# Minibinder designs against a nucleotidyl transferase domain protein from *Gimesia chilikensis*

The target is a polymerase nucleotidyl transferase domain-containing protein from *Gimesia chilikensis*; the sequence shown may be one domain of it.

Target: MKARRLHTTLDAFQEAAEVIRKYAGKYGDDIICHGGRAKGKLTDFDFAVRVSPEEFEKLIRKRFGNPNPGSAKFRTMEEAIRQGRIHAGEAGLRGLRNKLIKILGDYVDPGVDKKIDISIIRRGFKFDKGPRVPILP

Starting binder, a minibinder of 85 residues: MSEIEKKIEKILEKIEEFEKKGAGDISAEDIEELKKEVEELSKELKKKGLVKISLKLEAEDFNDVAPEMAAIYYNLRQILKKIRQ

Nothing here was tested at the bench: the structures are computed, and so is every effect on binding.

## D64S

D64 sits on the binder's helix 3, where it only grazes the target's R37. This design replaces the acid with a small, neutral serine. D64S is likely an improvement on the starting binder, by a plain margin. S64 now rests against the target's G36, and E19 on helix 1 picks up a contact with the target's T8. Moving an acid away from an arginine isn't an obvious gain, and these contacts don't really explain the result. S64 is carried forward into the baseline.

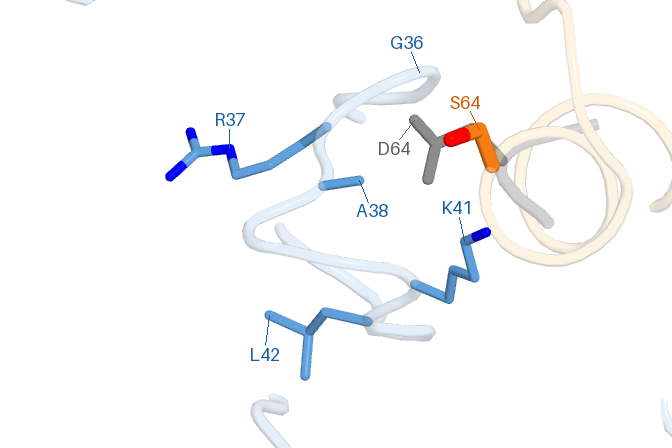
Close-up of D64S with the target's G36, R37, A38, K41 and L42; the old side chain is gray, the new one orange and the target's residues blue. Each close-up shows one of several predicted models, with close polar atoms joined by dashes; only those that persist from model to model count as bonds in the text.

## E58Y + A66K + P67I

Three mutations come together. E58, in a binder loop, lies against the target's P131. A66 on helix 3 has no lasting contact with the target, while P67, next to it, sits against the target's F45. As for E58Y + A66K + P67I, the binder is predicted to end up binding far better than the baseline. Y58 reaches both K41 and P131 of the target, and its side chain hydrogen-bonds to the backbone of R132. I67 touches T43 as well as F45, and K66 just brushes T9. The whole pose shifts: N75 gains P134, Q78 gains L136, and E68 loses G35. Tyrosine's ring and hydroxyl probably suit this mix of proline, lysine and exposed backbone, but the three mutations can't be ranked from this design. All three join the baseline.

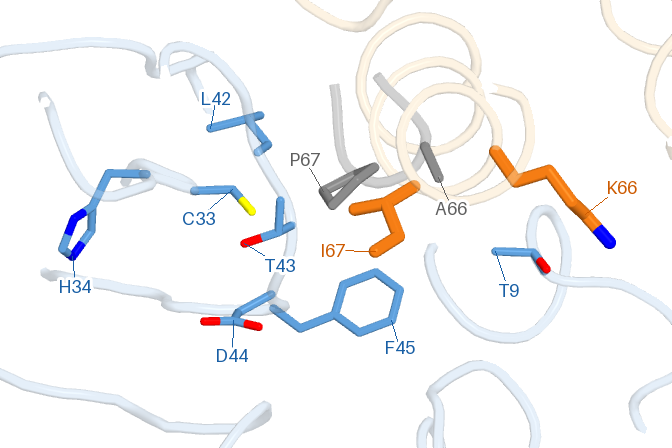
Close-up of P67I and A66K with the target's T9, C33, H34, L42, T43, D44 and F45.

## N75V

N75 is on helix 3. Its side chain hydrogen-bonds to the backbone of the target's P134 and L136, and it also lies against both residues. Valine is similar in size but has no polar group. What N75V produces, where the target is concerned, is much weaker predicted binding than the baseline's. V75 still touches P134 and L136, but both hydrogen bonds are gone. As the packing survives, the lost polar pairing is the likely reason. The baseline keeps N75.

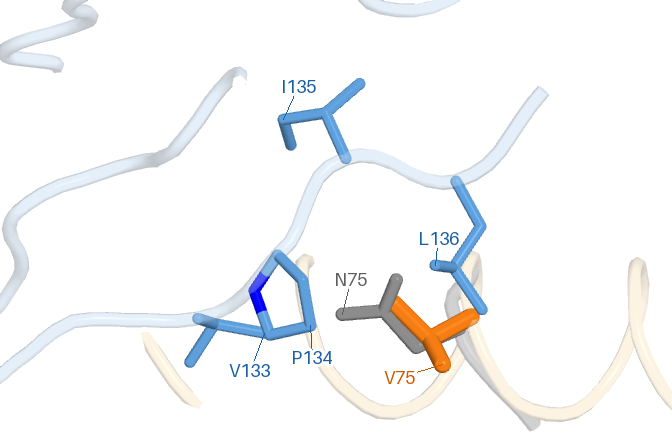
Close-up of N75V with the target's V133, P134, I135 and L136.

## S54W + Y74L

S54 is a loop residue that lightly touches the target's R132 and P134. Y74, on helix 3, is far more involved: it sits among F13, Q14, A17, I135 and L136 of the target, and its side chain hydrogen-bonds to the backbone of L136. The S54W + Y74L variant of this binder is predicted to be a far weaker binder than the baseline. The model no longer places the binder with confidence, so there are no new contacts to read. Leucine lacks tyrosine's ring and hydroxyl, which may matter here, though the bulky W54 could share the blame. Neither mutation is kept.

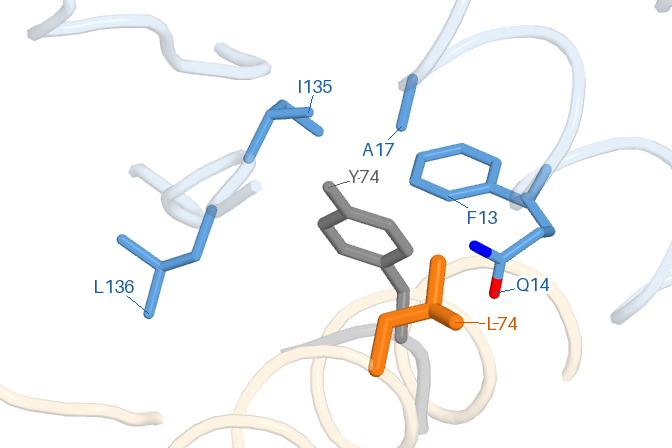
Close-up of Y74L with the target's F13, Q14, A17, I135 and L136.

## I15V + E19R + K66R

I15 and E19, both on helix 1, lie against the target's L10. K66, on helix 3, just brushes the target's T9. This design trims the first, reverses the charge of the second and keeps the charge of the third. If you make I15V + E19R + K66R in this binder, predicted binding to the target goes down from the baseline. V15 has no lasting contact, yet R19 touches H7 as well as L10, and R66 rests more firmly on T9. With contacts both lost and gained, the interface doesn't show which mutation does the harm. The baseline stays as it was.

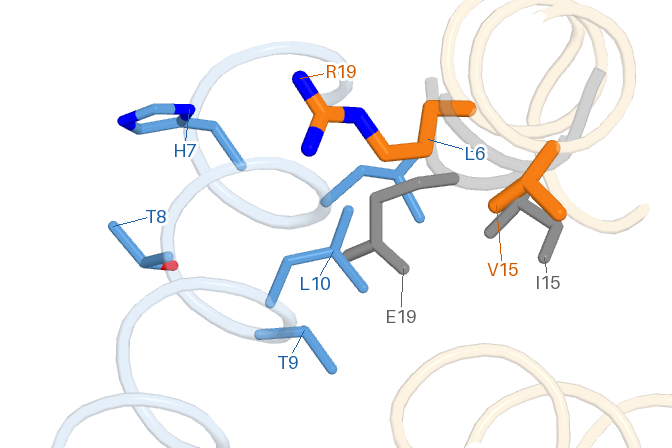
Close-up of E19R and I15V with the target's L6, H7, T8, T9 and L10.

## A70S

A70 is a small helix 3 residue that fits against the target's T9, L10 and F13. Serine is nearly the same size but polar. From what the model says, A70S likely diminishes binding relative to the baseline. S70 keeps F13 but loses T9 and L10, and Q78, further along the helix, loses L136. A hydroxyl is probably less at home than a methyl group beside leucine and phenylalanine. A70 stays.

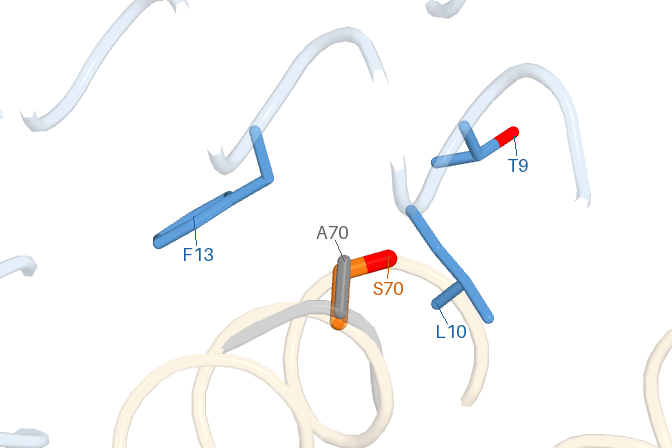
Close-up of A70S with the target's T9, L10 and F13.

## K56F + Y58T

Both residues are in the binder's loop. K56 lightly touches the target's V133, while Y58 lies against K41 and P131 and bonds through its side chain to the backbone of R132. K56F + Y58T is likely a large setback against the baseline. F56 finds new contacts with P134 and L136, but T58 has no lasting contact at all, and the pose shifts. Threonine is too small to replace tyrosine's ring, and the gains at F56 don't seem to make up for that. The baseline keeps K56 and Y58.

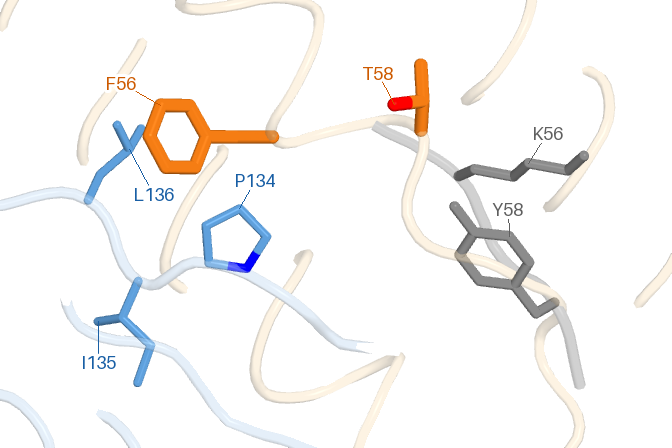
Close-up of Y58T and K56F with the target's P134, I135 and L136, the old binder laid onto the new pose.

## I53V + Y58E + S64E

I53, in the loop, rests on the target's P134. Y58 has the contacts described above, and S64 on helix 3 now lies against the target's K41. As for I53V + Y58E + S64E, the binder is predicted to end up binding worse than the baseline. V53 holds on to P134. E58 keeps P131 but loses K41 and the bond to R132. E64 stays on K41, and its own backbone hydrogen-bonds to the target's D109. Elsewhere I67 gains F13 and N75 loses P134. The missing tyrosine ring is a plausible cause, but the other two mutations aren't cleared. None is carried forward.

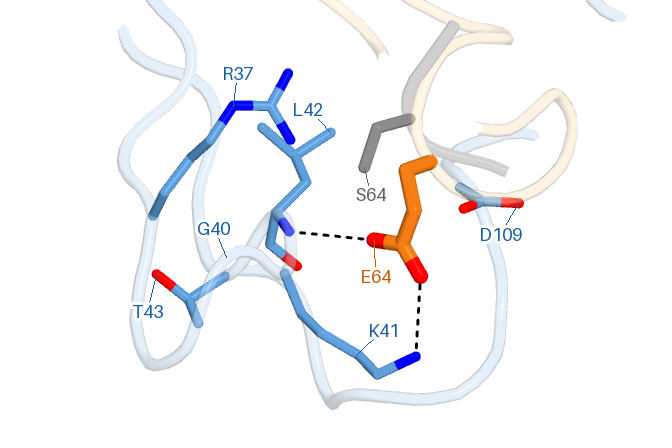
Close-up of S64E with the target's R37, G40, K41, L42, T43 and D109.

## D61Q + Y73K

D61, a loop residue, forms a salt bridge with the target's K41. Y73, on helix 3, lies against the target's L10. What D61Q + Y73K produces, where the target is concerned, is far weaker predicted binding than the baseline's. Q61 has no lasting contact. K73 still touches L10, but I15 and E19 both lose it; Y74 gains a hydrogen bond to the target's R21. Glutamine has no charge to pair with K41, which may be part of the cost. The design doesn't separate that from the change at Y73, so the baseline is unchanged.

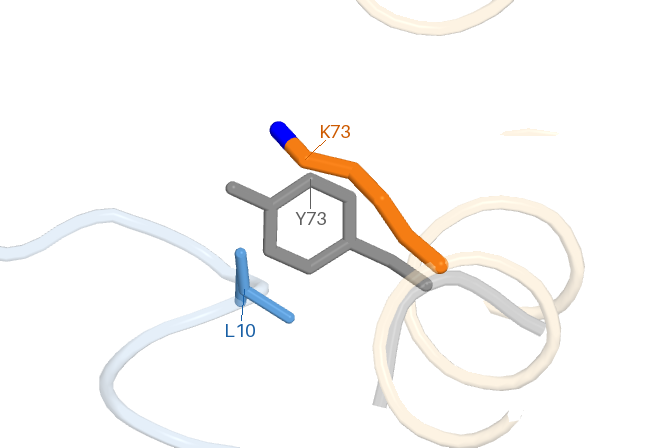
Close-up of Y73K with the target's L10.

## E19F + Y58Q

E19, on helix 1, rests on the target's L10, and Y58 again holds K41, P131 and the backbone of R132. The mutations put an aromatic ring on the helix and take one out of the loop. The E19F + Y58Q variant of this binder is predicted to be a far weaker binder than the baseline. F19 touches T9 as well as L10, but I15 loses L10. Q58 keeps only P131. Glutamine is polar but has no ring, so the loss at position 58 may outweigh the extra contact on helix 1. The baseline keeps both original residues.

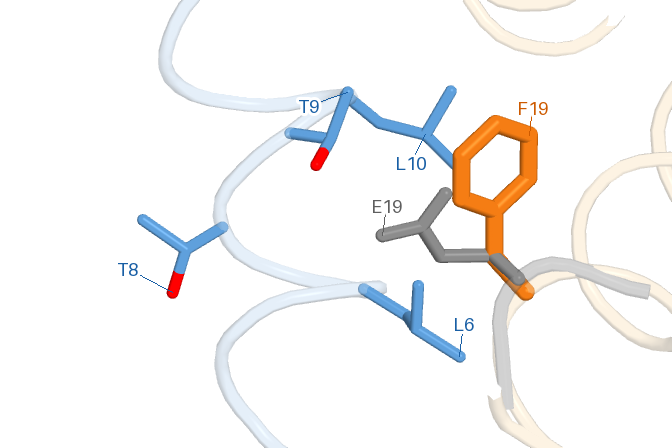
Close-up of E19F with the target's L6, T8, T9 and L10.

## K20R + N63D

K20, on helix 1, and N63, on helix 3, have no lasting contact with the target. The first mutation keeps a positive charge; the second adds a negative one. If you make K20R + N63D in this binder, predicted binding to the target goes up from the baseline. The new contacts are faint: R20 brushes H7, and D63 brushes K41 and Y107. I67 gains F13, while I15 loses its firm hold on L10. D63's negative charge near K41 may help, but the two mutations aren't separated. Both enter the baseline.

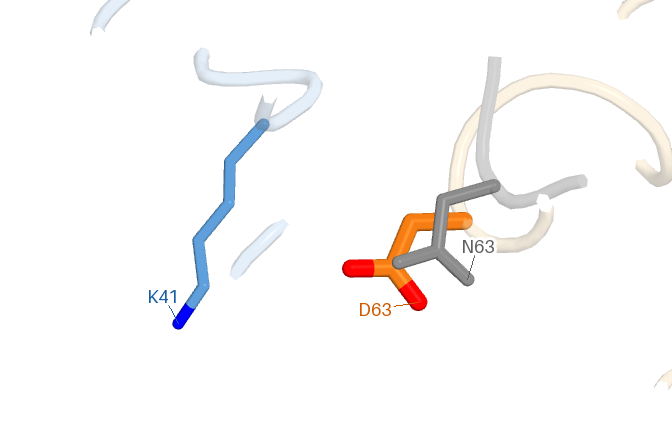
Close-up of N63D with the target's K41.

## D61N + Y74V

In the new baseline D61 only grazes the target's R37, G40, K41 and L42. Y74 is still set among F13, Q14, A17, I135 and L136, with its side-chain bond to the backbone of L136. From what the model says, D61N + Y74V likely diminishes binding by a wide margin. N61 has no lasting contact. V74 keeps F13 and Q14 but loses the rest, hydrogen bond included. I15 regains L10 and A71 gains V133, while I67 loses F13 and E68 loses a salt bridge with R37. Valine's small side chain probably can't fill tyrosine's place, though D61N may add to the loss. The baseline stands.

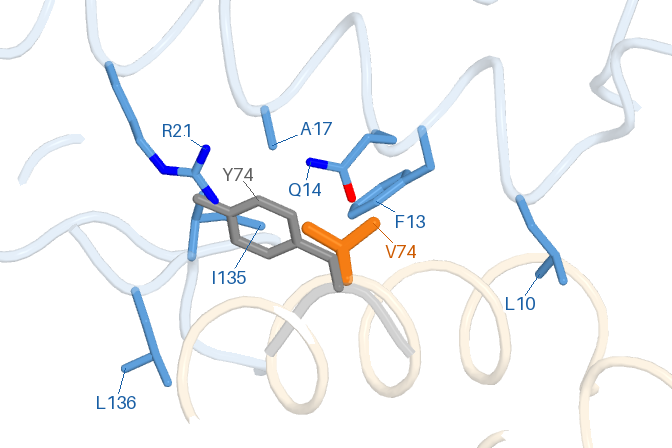
Close-up of Y74V with the target's L10, F13, Q14, A17, R21, I135 and L136.

## E19G + S54F + E68D

E19 lies against the target's L10, S54 grazes R132 and P134, and E68 on helix 3 forms a salt bridge with R37. E19G + S54F + E68D is likely a large setback against the baseline. G19 only brushes L6, F54 only brushes R132, and D68 barely reaches R37. The pose shifts: Y58 gains R132 and Y74 gains a hydrogen bond to R21, but E16 loses H7 and I67 loses F13. Aspartate has glutamate's charge on a shorter side chain, which fits the lost salt bridge, but three mutations share this result. None is kept.

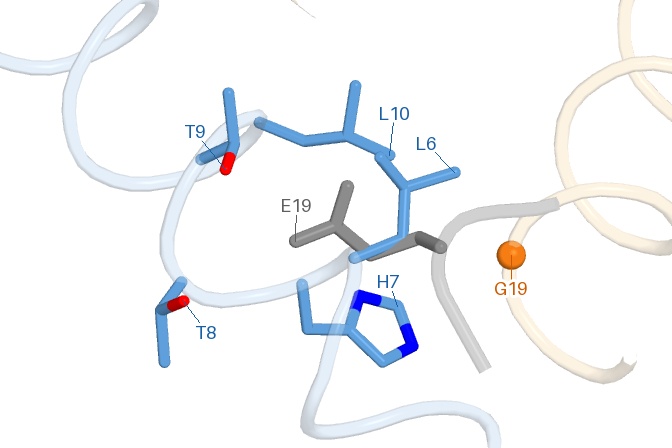
Close-up of E19G with the target's L6, H7, T8, T9 and L10.

## I15V + E68D

I15 now only grazes the target's L10, and E68 still pairs with R37. As for I15V + E68D, the binder is predicted to end up binding far worse than the baseline. V15 actually sits more firmly on L10, and S64 gains L42, but D68 again loses the salt bridge. That makes the shorter acid the likelier culprit, without proving it. The baseline keeps I15 and E68.

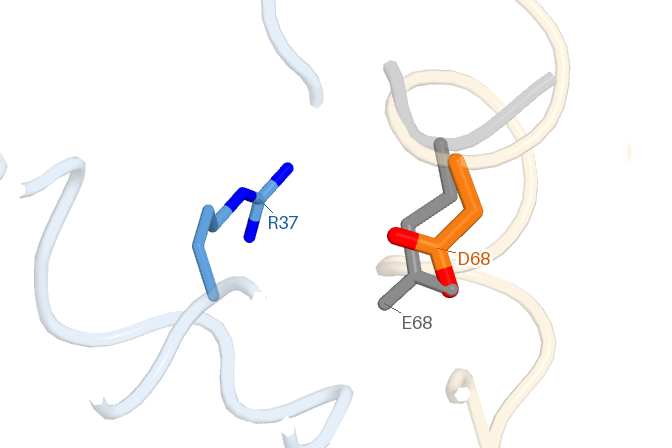
Close-up of E68D with the target's R37.

## R20I + A71Q + Y73S

R20 brushes the target's H7. On helix 3, A71 lies against the target's F13 and Y73 against its L10. What R20I + A71Q + Y73S produces, where the target is concerned, is far weaker predicted binding than the baseline's. The model can't settle on a placement, so no new contacts can be described. Two of the mutations put polar side chains beside apolar target residues, which may be the trouble, but nothing here isolates them. The baseline is unchanged.

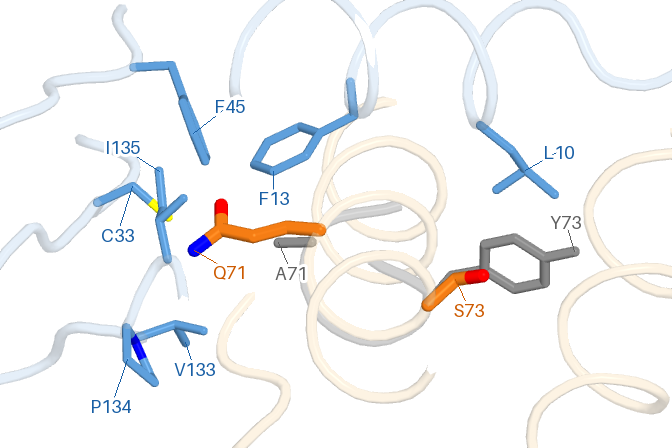
Close-up of A71Q and Y73S with the target's L10, F13, C33, F45, V133, P134 and I135, the variant laid onto the earlier design's pose.

## S64T + E68K

S64 lightly touches the target's R37 and L42, and E68 forms its salt bridge with R37. The S64T + E68K variant of this binder is predicted to be a weaker binder than the baseline. T64 brushes L42 and Y107, and K68 turns up against F45. A lysine can't form a salt bridge with an arginine, since both are positive, so the charge reversal is a likely cause. S64T can't be ruled out. Neither mutation is carried forward.

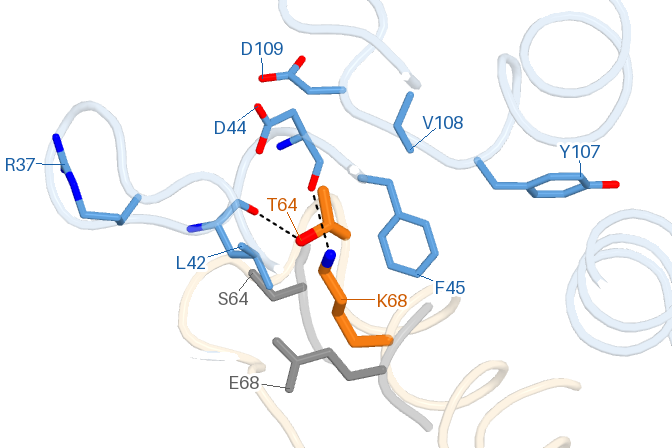
Close-up of S64T and E68K with the target's R37, L42, D44, F45, Y107, V108 and D109.

## I67T

I67, on helix 3, lies against the target's F13, F45 and L104. Threonine is smaller and partly polar. If you make I67T in this binder, predicted binding to the target goes down from the baseline. T67 keeps F45 and gains L42, but loses F13 and L104. I15 regains L10 and E19's side chain hydrogen-bonds to the backbone of T9, while E16 loses H7 and E68 loses its salt bridge. A less greasy side chain probably suits this apolar patch less well. I67 stays.

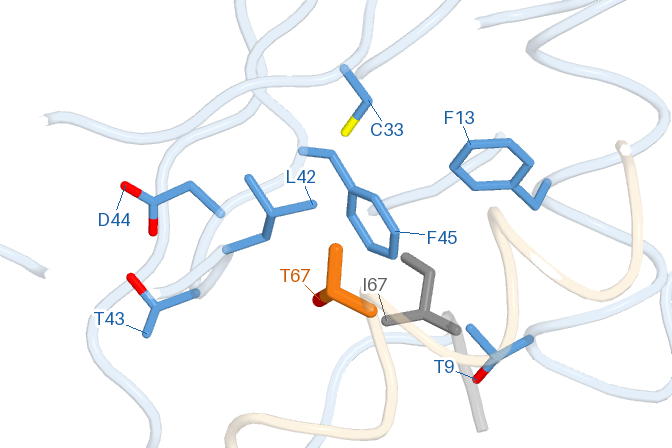
Close-up of I67T with the target's T9, F13, C33, L42, T43, D44 and F45.

## The best design

The best design is the baseline that K20R + N63D produced. It differs from the starting binder by K20R, E58Y, N63D, D64S, A66K and P67I, and is predicted to bind far better.

Final binder: MSEIEKKIEKILEKIEEFERKGAGDISAEDIEELKKEVEELSKELKKKGLVKISLKLYAEDFDSVKIEMAAIYYNLRQILKKIRQ

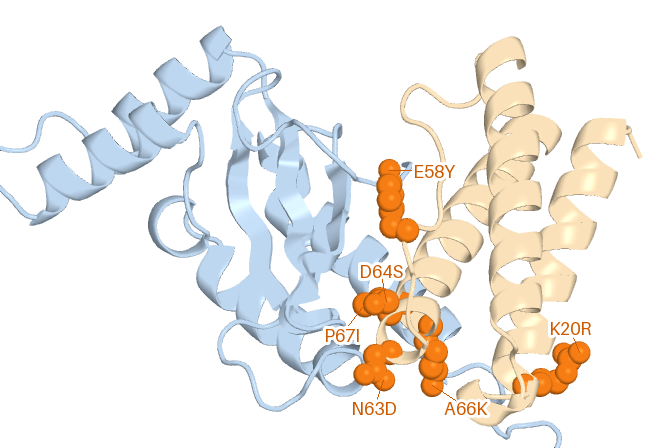
The whole final complex, with the target pale blue, the binder pale orange and the side chains that differ from the start shown as orange spheres.

## What this target wants from a binder

The predictions favor a helix 3 that is apolar where it meets F13, L10 and F45 of the target, and polar where it meets exposed backbone. The clearest lessons come from mutations made alone. Position 75 needs a side chain that can hydrogen-bond to the backbone of P134 and L136, as asparagine does; valine's packing isn't enough. Position 70 favors a small apolar residue, alanine over serine. Position 67 favors isoleucine over threonine.

Other lessons are less certain because mutations came together. Position 74 appears to want tyrosine, whose ring sits among F13, Q14, A17, I135 and L136 while its side chain bonds to the backbone of L136; leucine and valine both came with large predicted losses. In the loop, tyrosine at 58 looks best beside K41, P131 and R132, as designs with threonine, glutamate or glutamine there all fell short. Position 68 seems to want glutamate opposite R37, with aspartate too short and lysine wrongly charged.

The target's K41 may reward a nearby acid, as D61 and D63 suggest, but the loss of D64 came with a gain, so more negative charge isn't always better. On helix 1, extra contacts from arginine or phenylalanine at 19 didn't rescue the designs that carried them. What to avoid, then, is trading a hydrogen bond or salt bridge for packing alone, putting polar groups against the apolar patch, or judging a mutation only by how many residues it touches.